Antibody variants against a CarD-like domain

The target was a CarD-like/TRCF RNAP-interacting domain-containing protein from a Clostridiales bacterium.

Target sequence: MFEIGEKIFYPMHGAGVIVDIQEKEILNQVEKFYIAKMPGEVKLMLPVKSAENLGLRPLVSEEEANRYNLFTIR

Starting antibody Fv, numbered sequentially along each chain: VH: QVQLVESGGGVVQPGRSLRLSCAASGFRFSSFDIHWVRQAPGKGLEWVAIIVGSGDRTYYADSVKGRFTISRDNSKNTLHLQMNSLRAEDTAIYYCARLLPPHVFVLGEDNDPVWGQGTTVTVSS VL: QSVLTQPPSVSEAPRQRVTISCSGSSSNTGLPYMNWYQQFPGKAPKLLIYYDSNRASGVSDRFSGSKSGTSASLAISGLQSEDEAYYYCAAWDTSSLSGVFGGGTKLTVL

Predicted complex (target, then binder):
């Protein structure tokens, strides 16, 4: 579970920060989403229950985040 | 009106290069990841490549890695696919598409998928 | 490398229900969600279902999706002749950071 203000790495988009957690109703079910501010001032909605399966990770260092970029699929 | 329009397809010999373009309009292009997806004649859909909205991250299918390069110019709302060392198996209709896998939404935007009409690439000797 | 397996074809009579399966292998541990696309001949694909079970904008409630583990299903109830098309499951492989489509299923309405 990530908290507001937490720095994260999302493999698709790189380093970002959780700026909010919002509830949205989808198909008569209330779902929670992280709101992540990513590069390019884009805010993404990431489902809380599946965020780790989508690859969301705590940012442990800027150097480690750069290493993930170096393992881009060939 | 939200739109993606491909161009640059044609007939080329194996080993040659071709550059596809995709023009975007009607949405904030830089907010969205854009894909190339291809479909060989009579075959299914094959994902080719993605470029993230900022343009600093790209990912490719194994079948094209090292030969194809996806790029974007957010100031011109354009996407490109540079295809080098073309092979017969690259023959396909190429679509540029605004998709939302892996199920990530852009806050404050219309996230409906958008596909272009496709542009045809034929690689034959 | 991820693989999504679909039956090559399914058929069913009008007004009936059909289910199209999509199976990932156990090596596809990075496929958390399944999308479904409809494609008519000569046309670009159209998204039907996203996040396993959510209908895309404008999609009839006759279409429904479900997923259990690495297996997903698209169900179409009240079959109509205009449902005759190709159907693709699709996922994002989070381990290899690549997209993947199933081989496609041709639906014939008898």
């Amino acid at each position: 579970m990530f908290e507001i203000g937490e720095k994260i790495f999302y493999p698709m988009h790189g380093a970002g920060v959780i700026v909010d957690i919002q509830e949205k109703e989808i198909l008569n079910q209330v779902e929670k989403f992280y709101i992540a501010k990513m590069p390019g001032e884009v805010k993404l909605m990431l489902p809380v229950k599946s965020a780790e399966n989508l690859g969301l990770r705590p940012l442990v260092s800027e150097e480690e985040a750069n290493r993930y970029n170096l393992f881009t699929i060939r | 009106q939200v739109q993606l329009v491909e161009s640059g397809g044609g007939v080329v010999q194996p080993g040659r290069s071709l550059r596809l373009s995709c023009a975007a309009s009607g949405f904030r292009f830089s907010s969205f990841d854009i894909h190339w997806v291809r479909q060989a004649p009579g075959k299914g859909l094959e994902w080719v490549a993605i470029i993230v909205g900022s343009g600093d991250r790209t990912y490719y299918a194994d079948s094209v890695k090292g030969r194809f390069t996806i790029s974007r110019d957010n100031s011109k709302n354009t996407l490109h696919l540079q295809m080098n060392s073309l092979r017969a198996e690259d023959t396909a209709i190429y679509y540029c598409a605004r998709l939302l896998p892996p199920h990530v939404f852009v806050l404050g935007e219309d996230n409906d998928p958008v596909w272009g009409q496709g542009t045809t690439v034929t690689v034959s000797s | 490398q991820s693989v999504l397996t679909q039956p090559p074809s399914v058929s069913e009579a009008p007004r009936q229900r059909v289910t199209i399966s999509c199976s990932g292998s156990s090596s596809n541990t990075g496929l958390p969600y399944m999308n479904w696309y409809q494609q008519f001949p000569g046309k670009a694909p159209k998204l039907l279902i996203y996040y396993d079970s959510n209908r895309a904008s404008g999609v009839s409630d006759r279409f429904s999706g479900s997923k259990s583990g690495t297996s997903a299903s698209l169900a179409i109830s009240g079959l109509q002749s205009e449902d005759e098309a190709y159907y693709y499951c699709a996922a994002w492989d989070t381990s290899s950071l690549s997209g993947v489509f199933g081989g496609g299923t041709k639906l014939t309405v008898l």

All structures and changes in binding described here were computed, and none was observed in an experiment.

The first variant, with asparagine in place of heavy Asp56 and valine in place of heavy Leu107, was predicted to bind about as tightly as the starting design, which remained the incumbent. Asn56 only grazed the target. Valine preserved leucine's packing against target Ile35, Lys43 and Met45 and its backbone hydrogen bond to Lys43, suggesting that this CDR-H3 site could accept a shorter hydrophobic side chain.

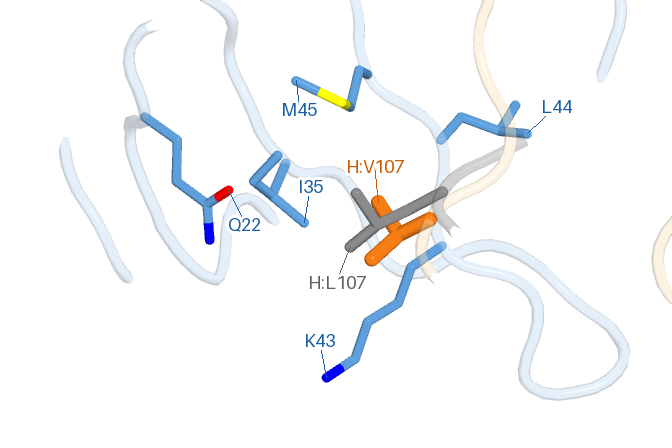
Valine in place of heavy Leu107 near target Ile35, Lys43 and Met45, with the old side chain gray, the new one orange and the target blue. Throughout, dashed lines are the polar contacts of just the one model drawn; the text follows the consensus of the predictions, so the two can differ.

Histidine in place of light Thr94, together with valine in place of light Leu97, left predicted binding essentially unchanged. In CDR-L3, histidine settled against target Leu54, which threonine had only brushed, while valine lost leucine's contact with target Pro11. Gain and loss may have cancelled, and neither mutation was kept.

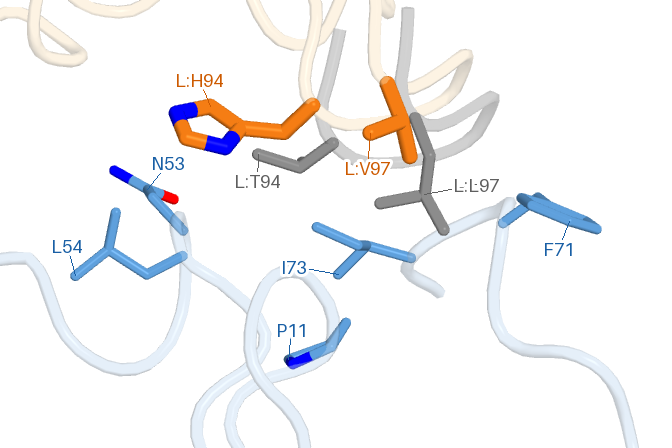
Histidine at light 94 and valine at light 97, with target Pro11, Asn53 and Leu54.

With histidine in place of heavy Val52, the antibody was predicted to bind more weakly. This CDR-H2 valine had rested against target Met12 and His13. The variant could not be placed reliably on the target, so its contacts were unknown, but a larger, polar ring may have fitted poorly there.

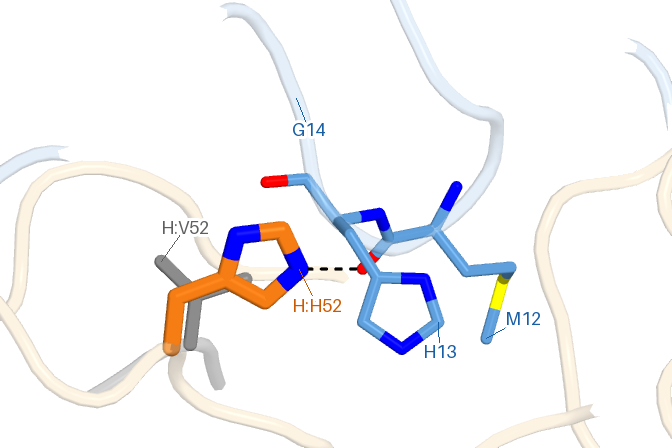
Histidine in place of heavy Val52, with target Met12, His13 and Gly14.

Leucine in place of heavy Phe105 and glutamine in place of light Asn54 together made little difference to predicted binding, and the incumbent stood. Like phenylalanine, leucine lay against target Phe33 and Met45 and made a backbone hydrogen bond with Met45. In CDR-L2, glutamine maintained asparagine's contact with target Leu27.

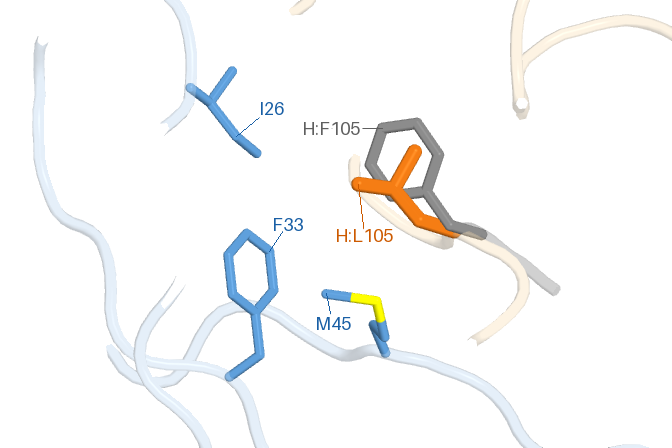
Leucine in place of heavy Phe105, with target Ile26, Phe33 and Met45.

Weaker binding was predicted for glycine in place of heavy Leu107 combined with serine in place of light Pro32. Leucine had covered target Ile35, Lys43 and Met45, and the CDR-L1 proline had touched target Leu54. No dependable structure emerged. Both mutations removed nonpolar surface and could have loosened their loops, so neither could be singled out.

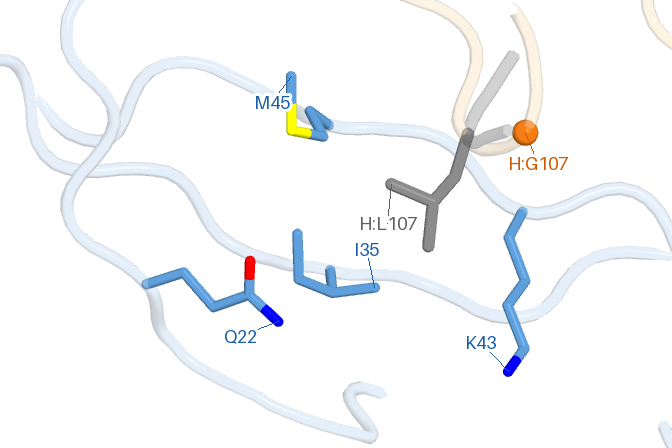
Glycine in place of heavy Leu107, with target Ile35, Lys43 and Met45.

A variant with glutamine in place of heavy Arg57 and aspartate in place of heavy Tyr59 was predicted to bind far more weakly. In the incumbent's CDR-H2, arginine lay along target His13 and Gly14, while tyrosine packed against target Met12 and hydrogen-bonded to the backbone of Pro11. The new arrangement was uncertain, but the shorter side chains probably could not cover this target loop, and a carboxylate would be a poor partner for methionine.

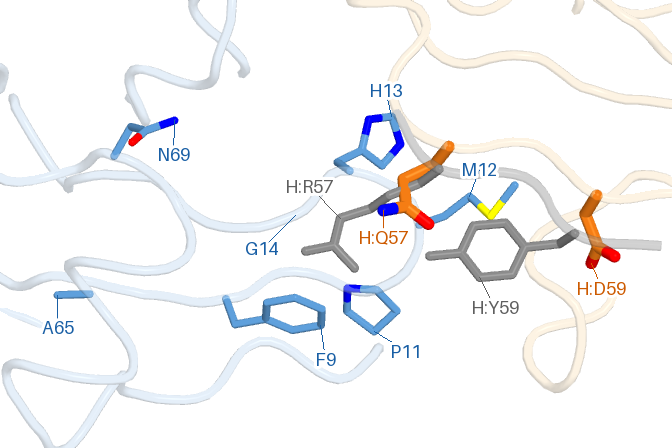
Glutamine at heavy 57 and aspartate at heavy 59, with the target stretch from Pro11 to Gly14.

For aspartate in place of heavy Leu107 with valine in place of light Thr94, predicted binding was about level with the incumbent, which was retained. Aspartate gave up target Ile35 but formed a salt bridge with target Lys24, preserving the other contacts and the backbone hydrogen bond. Valine packed against target Leu54 more than threonine had, which might have masked a cost of the aspartate.

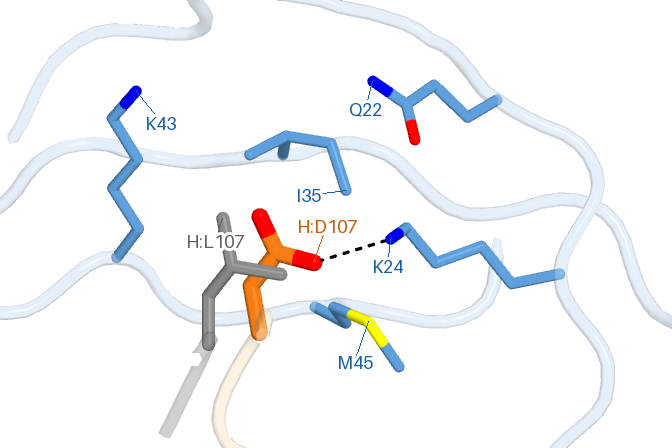
Aspartate in place of heavy Leu107, with target Lys24, Ile35, Lys43 and Met45.

Tyrosine in place of light Asn54 was predicted to bind neither more tightly nor more weakly, and was set aside. The longer side chain exchanged target Leu27 for packing against Gln29 and a hydrogen bond to Glu31. Light Tyr50 gained hydrogen bonds to the backbone of target Ile26 and Leu27, while light Tyr33 lost its bond to target Ser50. These rearrangements apparently brought no net benefit.

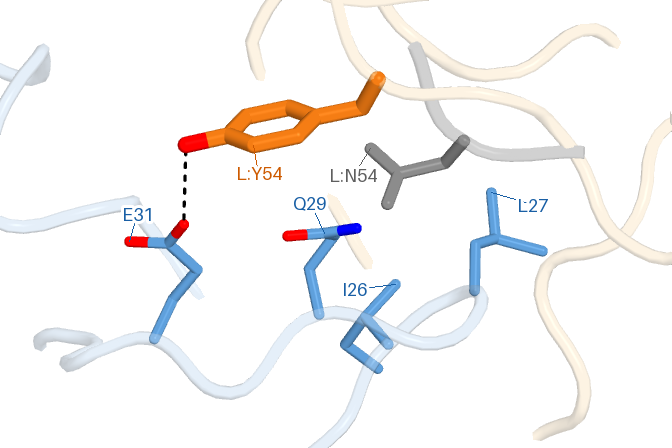
Tyrosine in place of light Asn54, with target Ile26, Leu27, Gln29 and Glu31.

Alanine in place of light Ser53 had no appreciable effect on predicted binding and was not adopted. Neither residue made steady contact with the target from this CDR-L2 position, so the hydroxyl probably contributed little.

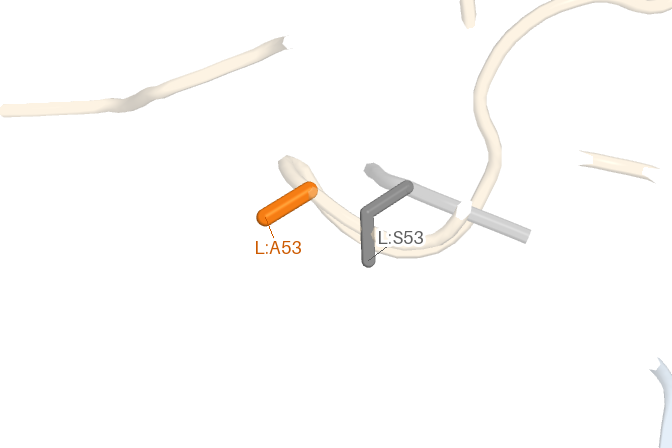
Alanine in place of light Ser53, with no target residue near enough to draw.

Glycine in place of heavy His103 was predicted to bind more tightly, and this variant became the incumbent. Histidine had only skimmed target Pro47 and Leu54, and glycine likewise skimmed Met45 and Pro47. Light Tyr33 even lost its contact with target Leu54. The contacts did not explain the gain, although glycine may have relieved crowding or allowed CDR-H3 a more comfortable backbone conformation.

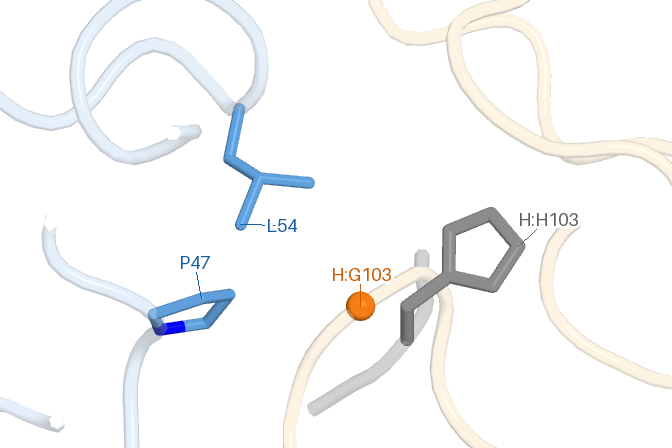
Glycine in place of heavy His103, with target Pro47 and Leu54.

On this background, aspartate in place of heavy Leu107 was introduced alone, and the prediction was for weaker binding. It again traded target Ile35 for a salt bridge to Lys24, and heavy Pro102 gained contacts with target Tyr10 and Met12. The ion pair apparently did not repay the lost packing and the cost of stripping water from a charge. The earlier neutral result with aspartate could have reflected either the accompanying valine or the different background.

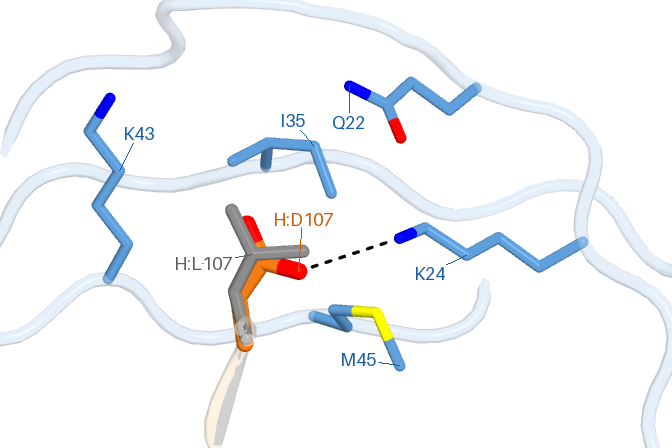
Aspartate in place of heavy Leu107, with target Lys24, Ile35, Lys43 and Met45.

Glycine in place of heavy Arg57, paired with methionine in place of heavy Val104, gave a variant predicted to bind more weakly. Glycine abandoned target His13, and methionine lay against target His13 and Leu44 instead of valine's partners, Tyr10 and Leu46. Despite some new contacts elsewhere, heavy Tyr59 lost its hydrogen bond to target Pro11, and light Asn54 left target Leu27. Either mutation could have unsettled the fit.

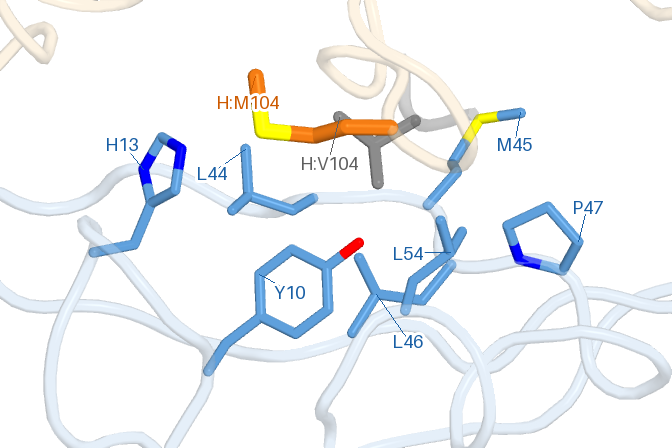
Methionine in place of heavy Val104, with target Tyr10, His13, Leu44 and Leu46.

When glutamine in place of light Asn54 was tested alone, the antibody was predicted to bind more tightly and became the new incumbent. Glutamine held on to target Leu27 and also reached Ile26. One extra methylene seemed to extend the packing without moving it away, as tyrosine had done. In the earlier pairing, leucine at heavy 105 or the presence of heavy His103 may have obscured this benefit.

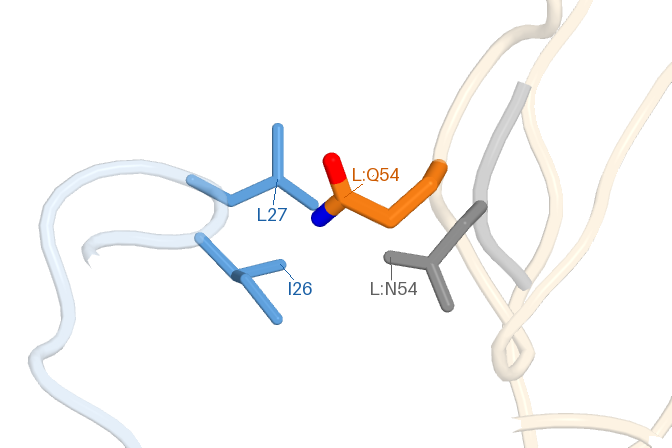
Glutamine in place of light Asn54, with target Ile26 and Leu27.

Methionine in place of heavy Phe105 weakened predicted binding. It touched the same target residues, Phe33 and Met45, and kept the backbone hydrogen bond, so the contacts offered no explanation. A flexible chain may have paid more to become ordered than an aromatic ring or a branched leucine.

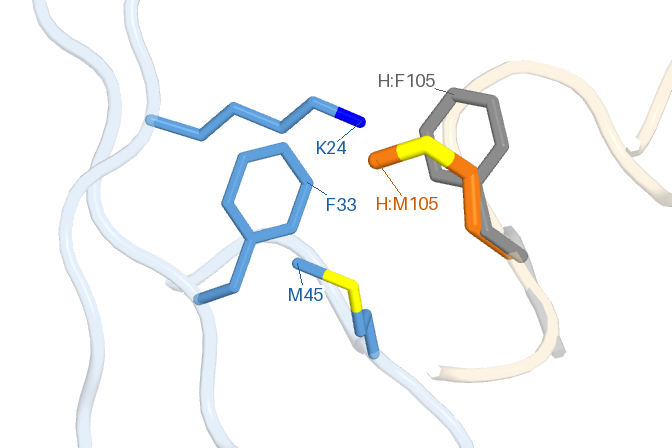
Methionine in place of heavy Phe105, with target Lys24, Phe33 and Met45.

Glycine in place of heavy Pro102 and tyrosine in place of heavy Phe105 were together predicted to bind more tightly, and both were kept. Tyrosine reproduced phenylalanine's contacts with target Phe33 and Met45. Glycine lightly touched target Pro47 and Leu54, where proline had made no steady contact, and heavy Val104 gained packing against target Leu44. A more pliable loop may have seated better, but the two contributions could not be separated.

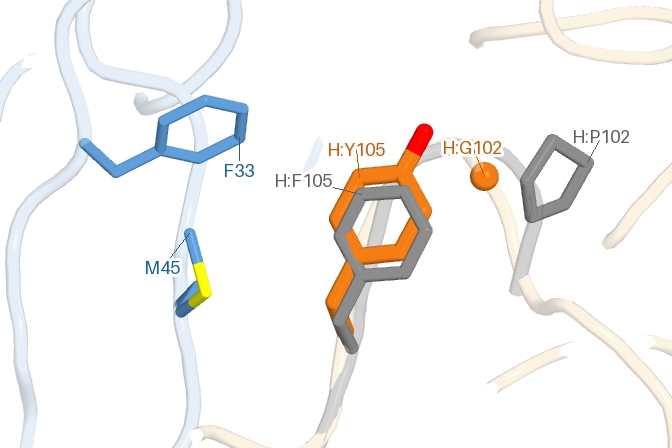
Tyrosine at heavy 105 and glycine at heavy 102, with target Phe33 and Met45.

This was the best design overall, carrying heavy Gly102, Gly103 and Tyr105 and light Gln54. It was predicted to bind far more tightly than the starting antibody, though its modelled interface was only moderately certain.

Final sequence: VH: QVQLVESGGGVVQPGRSLRLSCAASGFRFSSFDIHWVRQAPGKGLEWVAIIVGSGDRTYYADSVKGRFTISRDNSKNTLHLQMNSLRAEDTAIYYCARLLPGGVYVLGEDNDPVWGQGTTVTVSS VL: QSVLTQPPSVSEAPRQRVTISCSGSSSNTGLPYMNWYQQFPGKAPKLLIYYDSQRASGVSDRFSGSKSGTSASLAISGLQSEDEAYYYCAAWDTSSLSGVFGGGTKLTVL

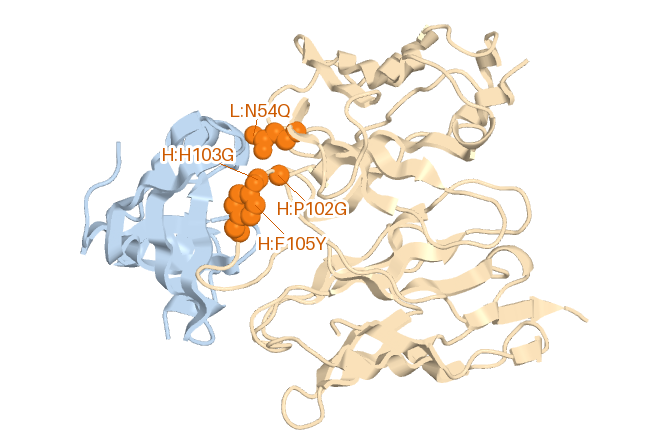
The final complex, with the target pale blue, the antibody pale orange and the mutated side chains as orange spheres.

The predictions favored a CDR-H3 that paired its backbone with target Lys43 and Met45 and laid hydrophobic side chains on the surrounding strands. This meant valine at heavy 104 against target Leu44 and Leu46, an aromatic ring at heavy 105 against Phe33 and Met45, and leucine or perhaps valine at heavy 107 against Ile35. Glycine was favored at heavy 103, and at 102 in company with Tyr105. The target loop from Pro11 to Gly14 was best served by retaining heavy Val52, Arg57 and Tyr59, with heavy Asp33 hydrogen-bonded to target His13. In the light chain, glutamine at 54 suited target Leu27, while Tyr33 and Tyr51 hydrogen-bonded to target Ser50.

The predictions argued against histidine at heavy 52, methionine at heavy 105 and aspartate at heavy 107, even with its salt bridge. Less specifically, they disfavored the paired mutations that shortened heavy Arg57 or removed the side chain of heavy Leu107.